# Reading an antibody interface with a DUF1330 protein

The target was a bacterial DUF1330 domain-containing protein, and the site was a largely helical surface mixing charged and hydrophobic side chains.

Target sequence: MAAYFIVDIEVNDPQMYEEYRKLVGPTLERYGGKFLARGGATETIEGDWRPKRLVMLEFEDADQFKRWYYSPEYSEAREIRFKASSARAILVEGIVEGI

The binder was an antibody Fv, numbered here sequentially along each chain.

Starting design: VH: QVQLVQSGAEVKKPGASVKVSCKASGYTFTGYVMHWVRQAPGQGLEWMGYIIPGDGTTKYHQNFKDRVTMTRDTSISTAYMELSRLRSDDTAVYYCARASRGLGGLHLMEYWGQGTTVTVSS VL: DIVMSQSPSSLSASVGDRVTITCKSSQSLYHSRIKSNKLAWYQQKPGKSPKLLIYWADKRASGVPDRFSGSGSGTDFTLTISSLQPEDFATYYCQQTLKGSTFGQGTKLEIK

Predicted complex (target, then binder):
Amino acid sequence: MAAYFIVDIEVNDPQMYEEYRKLVGPTLERYGGKFLARGGATETIEGDWRPKRLVMLEFEDADQFKRWYYSPEYSEAREIRFKASSARAILVEGIVEGI
Amino acid sequence: QVQLVQSGAEVKKPGASVKVSCKASGYTFTGYVMHWVRQAPGQGLEWMGYIIPGDGTTKYHQNFKDRVTMTRDTSISTAYMELSRLRSDDTAVYYCARASRGLGGLHLMEYWGQGTTVTVSS
Amino acid sequence: DIVMSQSPSSLSASVGDRVTITCKSSQSLYHSRIKSNKLAWYQQKPGKSPKLLIYWADKRASGVPDRFSGSGSGTDFTLTISSLQPEDFATYYCQQTLKGSTFGQGTKLEIK
């Protein structure tokens, strides 16, 4: 089952966050992560949720996401993101085939 | 709650091997680097190496690379450290320690096991 | 390896005292992309495992009382306890996390 990492990011240090953006791409390629949305415009359709910077990633499954997220290769980039920004993030399980 | 529960104390003779276990609970075992650190009596902390439980990749400090083997069994969320050709100066408390999620980096050791005393005596 | 040296090796102090412990590294611990010094402090009580206190030289870990503070940059770092409590009797270790992991030799804090 595909797994989707959805993160709503508030960037506090744009220059440091840009360093993060330069580093994250190669780590995703290594671990099979794909961008589905990368800070694109959002429109609130219902409720009061107003994302600041919304990123969506797709992985083959939840185990592959966790291999990437906790990898040594992503570790430096993740540390930079944590320093440069704050975020709320979830991992969402994709639909089961045949439903 | 994150917990790291280590195997019990060991008494060994010089030349033997010891294998210490570290059972993890309260988090996704395969998602965090596991370190091993030892402490000789009355001495400071000495980093021995780490294992990446997700794929089994290891990195050992040069002082131990010829004698240490770190492994894991993901089915029971357990990491292992085996030290061979024991000497009397290997007498120490051996700790497993889980890395942080990302604050402070890969070598920031957020959670520690209770320690395993290994005594090497003739 | 980056060598970490602590001073003093031990000290005695009274409850309520301000205590400082220093740590020197053989090379700068500053990481330019993270804009932080890659230094941590740990507390270890007799017979217990270490406990993380400080990371990035000056950030307190979760649940650490605010009487503990870290400062310094480059090669020179300080752990300060602003008002010593009876439960602070322990050995304190610094750790560099820039290139692998190296610990200082420890500073034993005894209460008079």

All structures and binding effects described here were predicted, not measured. Each candidate carried one swap and was compared with the reference, the best design up to that point.

## 1. Light-chain R33I

My read on light-chain R33I: probably no real difference in predicted affinity. Arginine had rested against target L23 and formed a salt bridge with target E76. Isoleucine met target E19 and I80 instead, and light-chain H31 lost its hydrogen bond to E76. New packing may have offset the polar losses. The start remained the reference.

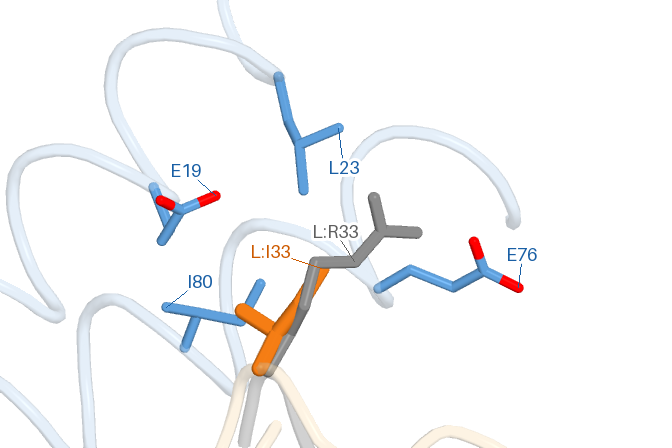
Light-chain R33I near target E19, L23, E76 and I80, with the old side chain gray, the new one orange and target residues blue. Each close-up shows one of several predicted models, with close polar atoms joined by dashes; some don't hold up in repeat predictions, and the text doesn't count them.

## 2. Light-chain R33K

A note on light-chain R33K: it left predicted affinity about as it was. Lysine kept the positive charge but lost the salt bridge, only grazing target M16, E19 and I80. That bridge apparently contributed little, and the reference stood.

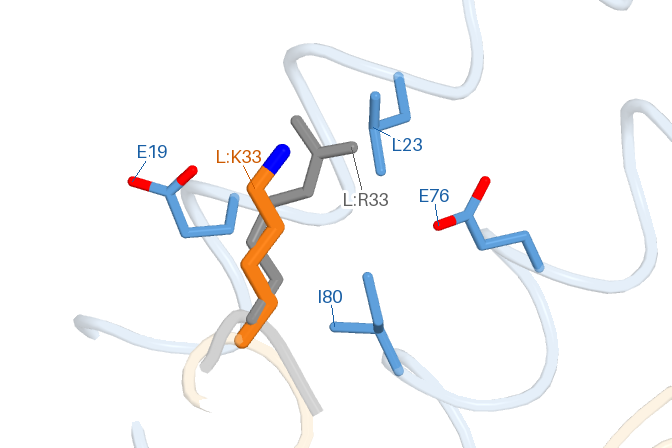
Light-chain R33K beside target E19, L23, E76 and I80.

## 3. Heavy-chain G54I

Heavy-chain G54I versus the reference, in modelled binding: advantage to the candidate. Glycine, in CDR-H2, had made no stable target contact, whereas isoleucine lay against target K66 and R67. Both have hydrocarbon stems beneath their charged tips, which plausibly suited a hydrophobic partner. This candidate became the reference.

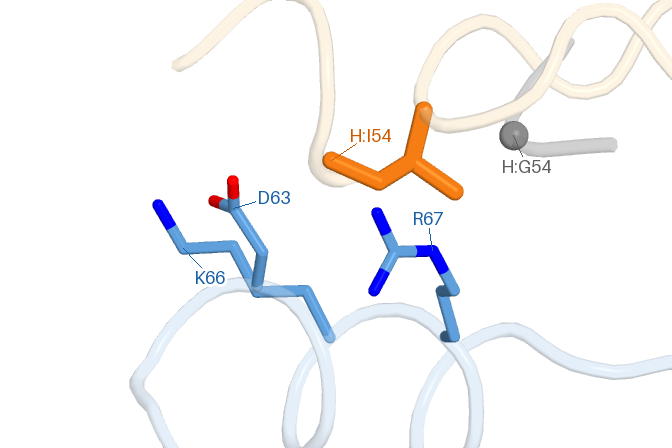
Heavy-chain G54I with target D63, K66 and R67.

## 4. Light-chain I34L

What light-chain I34L did, basically, was boost predicted binding. Leucine kept isoleucine's contacts with target E79 and I80, adding both packing and a backbone hydrogen bond with target K83. Light-chain R33 also reached target I80. Branching farther from the backbone may have let CDR-L1 settle more snugly. The swap was carried forward.

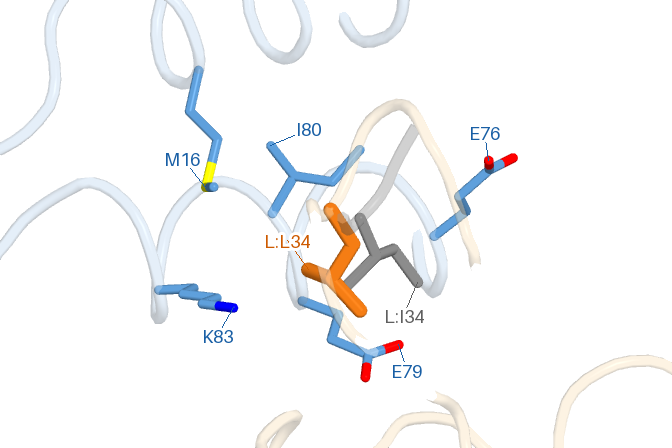
Light-chain I34L among target M16, E76, E79, I80 and K83.

## 5. Light-chain R33I

Once light-chain R33I was introduced into this newer reference, predicted binding was neither appreciably tighter nor weaker. Here arginine had contacted target E19, L23 and I80, with its salt bridge going to E19. Isoleucine retained packing with E19 and I80, while light-chain H31 again lost its bond to target E76. The charge still seemed dispensable, but the swap was not kept.

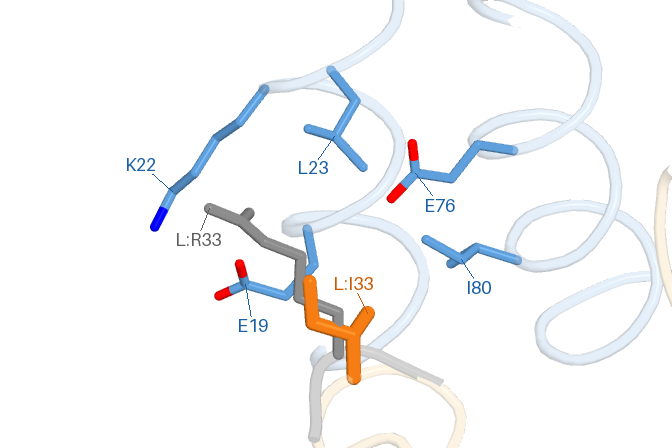
Light-chain R33I near target E19, K22, L23, E76 and I80.

## 6. Heavy-chain Y50E

My read on heavy-chain Y50E: probably a large loss in predicted affinity. Tyrosine had only brushed target P72, and glutamate found no lasting partner, although heavy-chain Y32 gained contact with target Y70. These small changes did not explain so large a drop; perhaps the ring supported neighboring loops. The reference was unchanged.

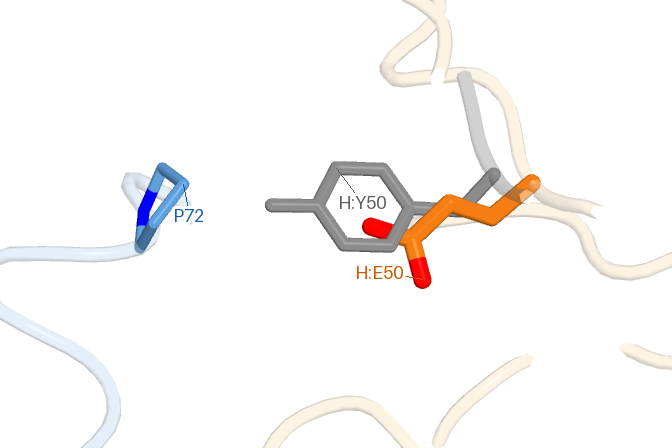
Heavy-chain Y50E beside target P72.

## 7. Heavy-chain G105K

A note on heavy-chain G105K: it greatly weakened predicted affinity. This CDR-H3 glycine had made a backbone hydrogen bond to target E79. The candidate could not be placed reliably on the target, so its contacts were unknown. Lysine near glutamate looks attractive, but there may have been no room for it. Glycine stayed.

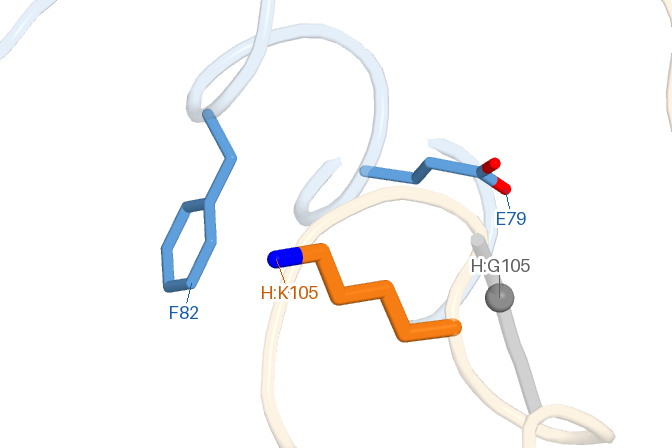
Heavy-chain G105K laid onto the reference's pose, with target E79 and F82.

## 8. Heavy-chain I52F

Heavy-chain I52F versus the reference: the predicted binding advantage went to the candidate. Isoleucine had contacted target P72, while phenylalanine spread across target Y70, S71 and P72. Aromatic rings pair well with proline, which may explain the gain. Elsewhere, light-chain K35 gained a salt bridge with target D13, and light-chain R33 left target I80. This became the reference.

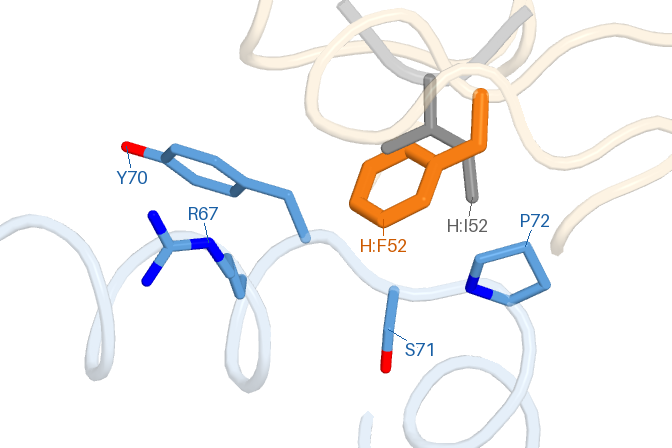
Heavy-chain I52F with target R67, Y70, S71 and P72.

## 9. Heavy-chain G102E

What heavy-chain G102E did was reduce modelled binding. Glycine had skimmed target E79 and F82. Glutamate pressed against F82, and heavy-chain R101 gained packing with target R78. However, heavy-chain L103 lost F82, and heavy-chain G104 lost its backbone bond to E79. An acid was probably a poor substitute for leucine beside that ring. The swap was dropped.

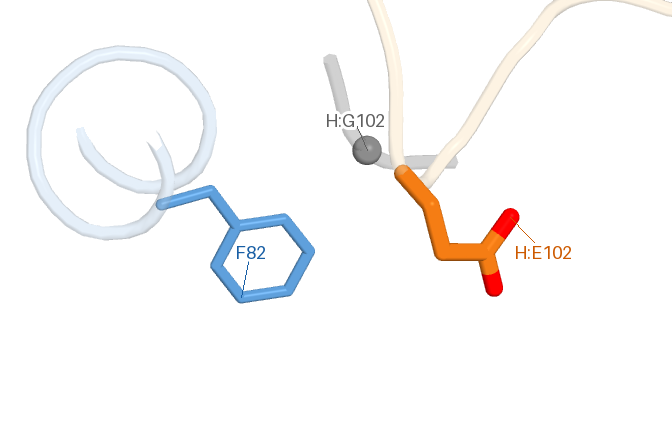
Heavy-chain G102E beside target F82.

## 10. Heavy-chain G104R

Once heavy-chain G104R was introduced, the Fv became a far weaker binder in the prediction. Glycine's backbone hydrogen bond to target E79 gave way to a glancing contact, and heavy-chain R101 lost its backbone bond to target R78. Loop geometry seemed to matter more than complementary charge. The reference held.

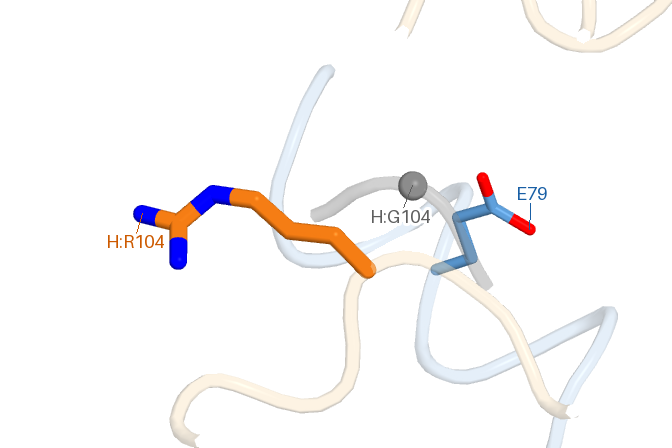
Heavy-chain G104R beside target E79.

## 11. Heavy-chain R101D

I read heavy-chain R101D as a probable steep loss in computed affinity. Arginine had lain against target Y70 and made a backbone hydrogen bond with target R78. Aspartate merely brushed target F82, and heavy-chain G104's bond to target E79 disappeared. Shorter reach, reversed charge or both could have been responsible. Arginine was retained.

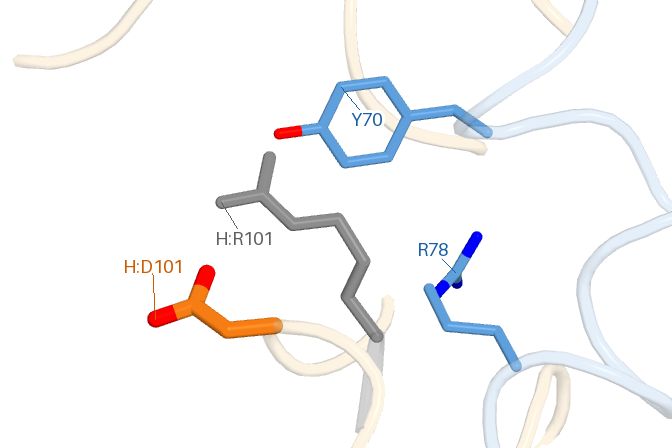
Heavy-chain R101D with target Y70 and R78.

## 12. Heavy-chain L106W

A note on heavy-chain L106W: it sharply weakened predicted affinity. Where leucine had contacted target P72, tryptophan covered target Y70, S71, P72 and S75, and heavy-chain R101 gained a hydrogen bond to Y70. But heavy-chain Y50 lost P72, heavy-chain G104 its bond to target E79, and light-chain K35 its bridge to target D13. The bulky ring likely disturbed the wider fit, and it was not kept.

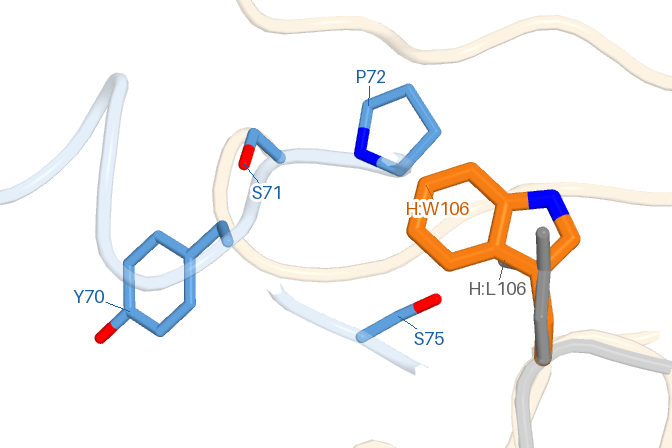
Heavy-chain L106W among target Y70, S71, P72 and S75.

## 13. Heavy-chain R101K

Heavy-chain R101K versus the reference, in computed binding: a large advantage to the reference, which stayed. Lysine gave up arginine's contact with target Y70 and backbone bond to target R78, only skimming R78 and target F82. Heavy-chain G104 again lost its bond to target E79. Positive charge alone was insufficient, suggesting a need for arginine's length or flat guanidinium group.

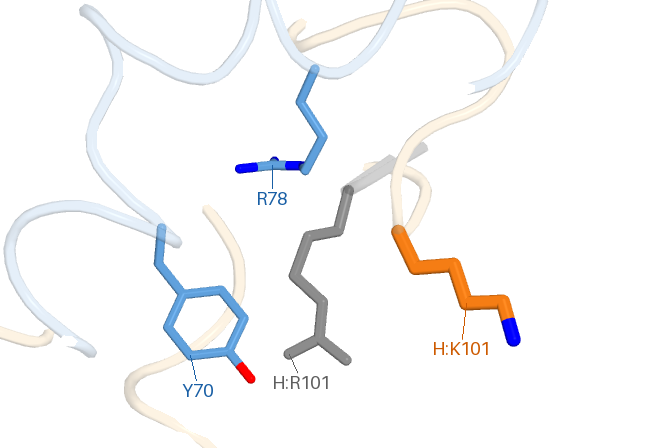
Heavy-chain R101K with target Y70 and R78.

## 14. Heavy-chain Y50M

Basically, heavy-chain Y50M reduced predicted binding. In this reference tyrosine sat against target P72, whereas methionine made no consistent contact. Despite new packing elsewhere, including heavy-chain L106 against target S75, L106 lost P72, heavy-chain F52 lost target Y70, and heavy-chain G104 lost its bond to target E79. As with glutamate, removing the ring may have unsettled its neighbors. Tyrosine stayed.

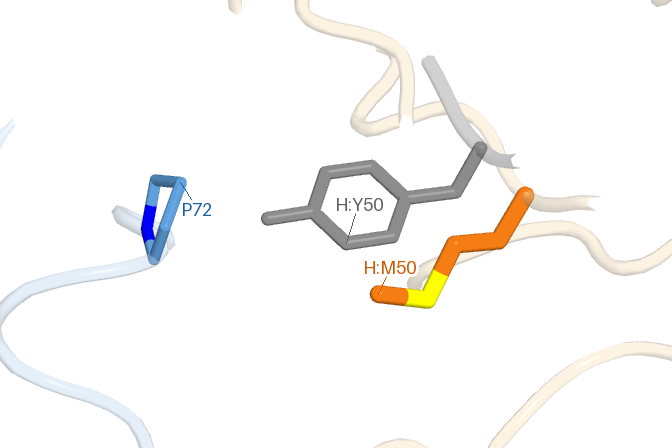
Heavy-chain Y50M beside target P72.

## 15. Light-chain K35Q

With light-chain K35Q introduced, the Fv was predicted to bind about as tightly as before. Glutamine lost lysine's salt bridge to target D13 and hydrogen bond to target Q15, but preserved the packing with target M16 and backbone bond to target K83. Competition from water may have made the lost interactions worth little. The reference kept lysine.

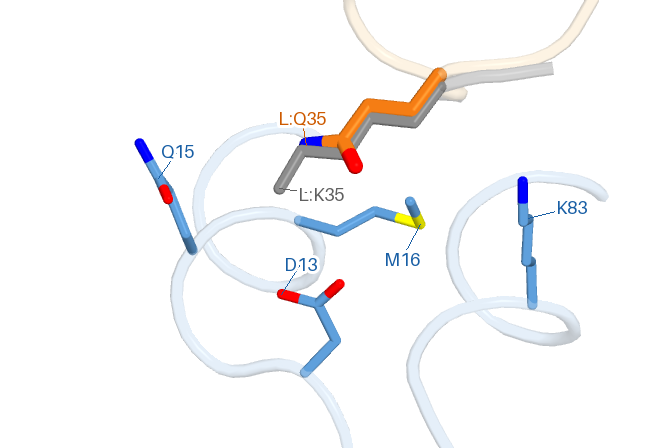
Light-chain K35Q with target D13, Q15, M16 and K83.

## 16. Heavy-chain G104P

My read on heavy-chain G104P: probably a large loss in modelled affinity. Proline, which lacks a backbone NH, nestled against target E79 and F82 without glycine's hydrogen bond to E79. Some packing appeared elsewhere, but heavy-chain R101 lost its bond to target R78, heavy-chain L103 left target F82, and heavy-chain I54 left target K66. Like arginine here, proline probably distorted the loop. Glycine was retained.

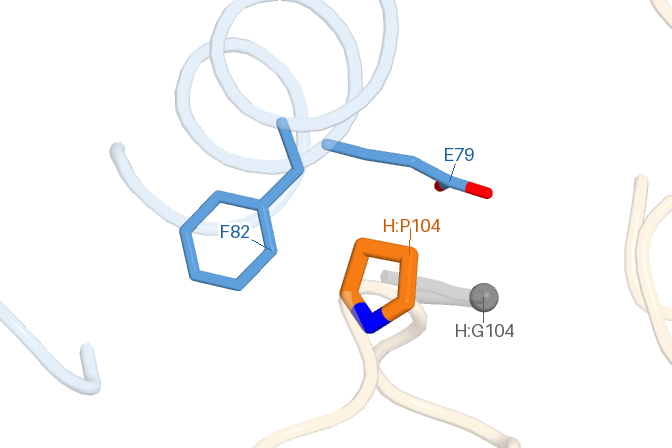
Heavy-chain G104P near target E79 and F82, with the old binder laid onto the new pose.

## 17. Light-chain L34V

A note on light-chain L34V: it greatly lowered predicted affinity. Leucine had spanned target E79, I80 and K83, with a backbone bond to K83; valine reached only E79. Light-chain R33 traded packing with target E19 for a bridge to target E76, while light-chain H31 and heavy-chain G104 lost their hydrogen bonds to the target. Valine, branched like isoleucine but smaller, seemed too short. Leucine stayed.

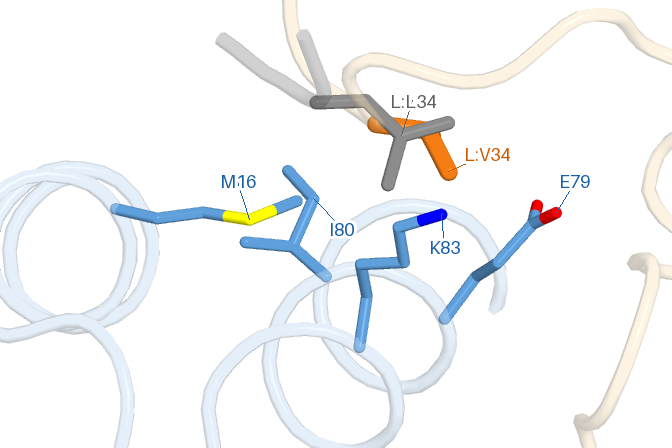
Light-chain L34V among target M16, E79, I80 and K83.

## 18. Heavy-chain G102S

Heavy-chain G102S versus the reference: predicted binding strongly favored the reference. Serine leaned on target F82, which glycine had only grazed, and heavy-chain L103 lost that ring, as it had with glutamate. Even a small side chain may have displaced the leucine, though the contacts left unexplained why serine cost more than glutamate. The swap was dropped.

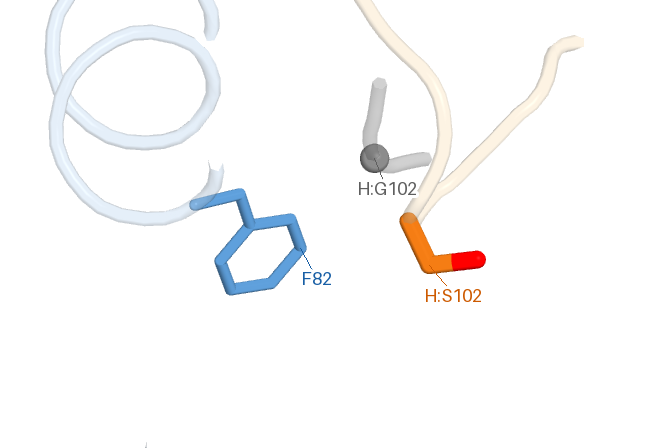
Heavy-chain G102S beside target F82.

## What this target wants from a binder

The best design was candidate 8, combining heavy-chain G54I and I52F with light-chain I34L. It was predicted to bind far better than the start, with a confidently modelled interface.

Final design: VH: QVQLVQSGAEVKKPGASVKVSCKASGYTFTGYVMHWVRQAPGQGLEWMGYIFPIDGTTKYHQNFKDRVTMTRDTSISTAYMELSRLRSDDTAVYYCARASRGLGGLHLMEYWGQGTTVTVSS VL: DIVMSQSPSSLSASVGDRVTITCKSSQSLYHSRLKSNKLAWYQQKPGKSPKLLIYWADKRASGVPDRFSGSGSGTDFTLTISSLQPEDFATYYCQQTLKGSTFGQGTKLEIK

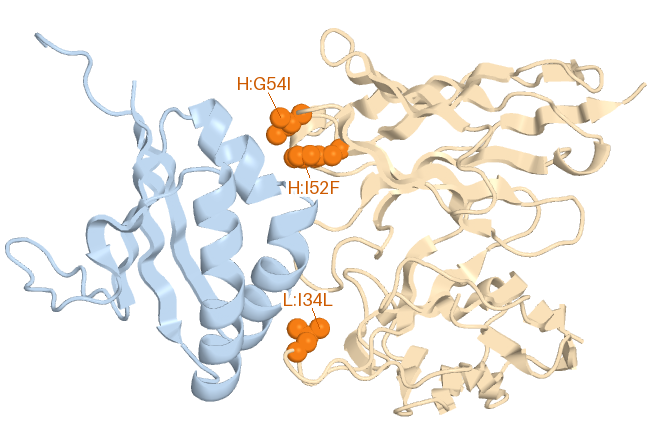
The whole final complex, with the target pale blue, the binder pale orange and side chains differing from the start as orange spheres.

The predictions favored hydrophobic coverage of target K66, R67, Y70 and P72 by the heavy chain: isoleucine at 54, aromatic rings at 50 and 52, and leucine rather than tryptophan at 106.

Against target R78, E79 and F82, they favored arginine at heavy-chain 101 and glycine at heavy-chain 102, 104 and 105, an arrangement with backbone hydrogen bonds to the target and heavy-chain L103 resting on F82.

At light-chain 34 they preferred leucine, reaching target E79, I80 and K83. Light-chain 33 and 35 tolerated the swaps tried, while light-chain K38 and W56 also engaged E79 but went untested.

The changes to avoid, by these predictions, were replacing those CDR-H3 glycines, treating lysine as equivalent to heavy-chain R101, removing the ring of heavy-chain Y50, shortening light-chain L34, and adding local contacts at the expense of the surrounding fit.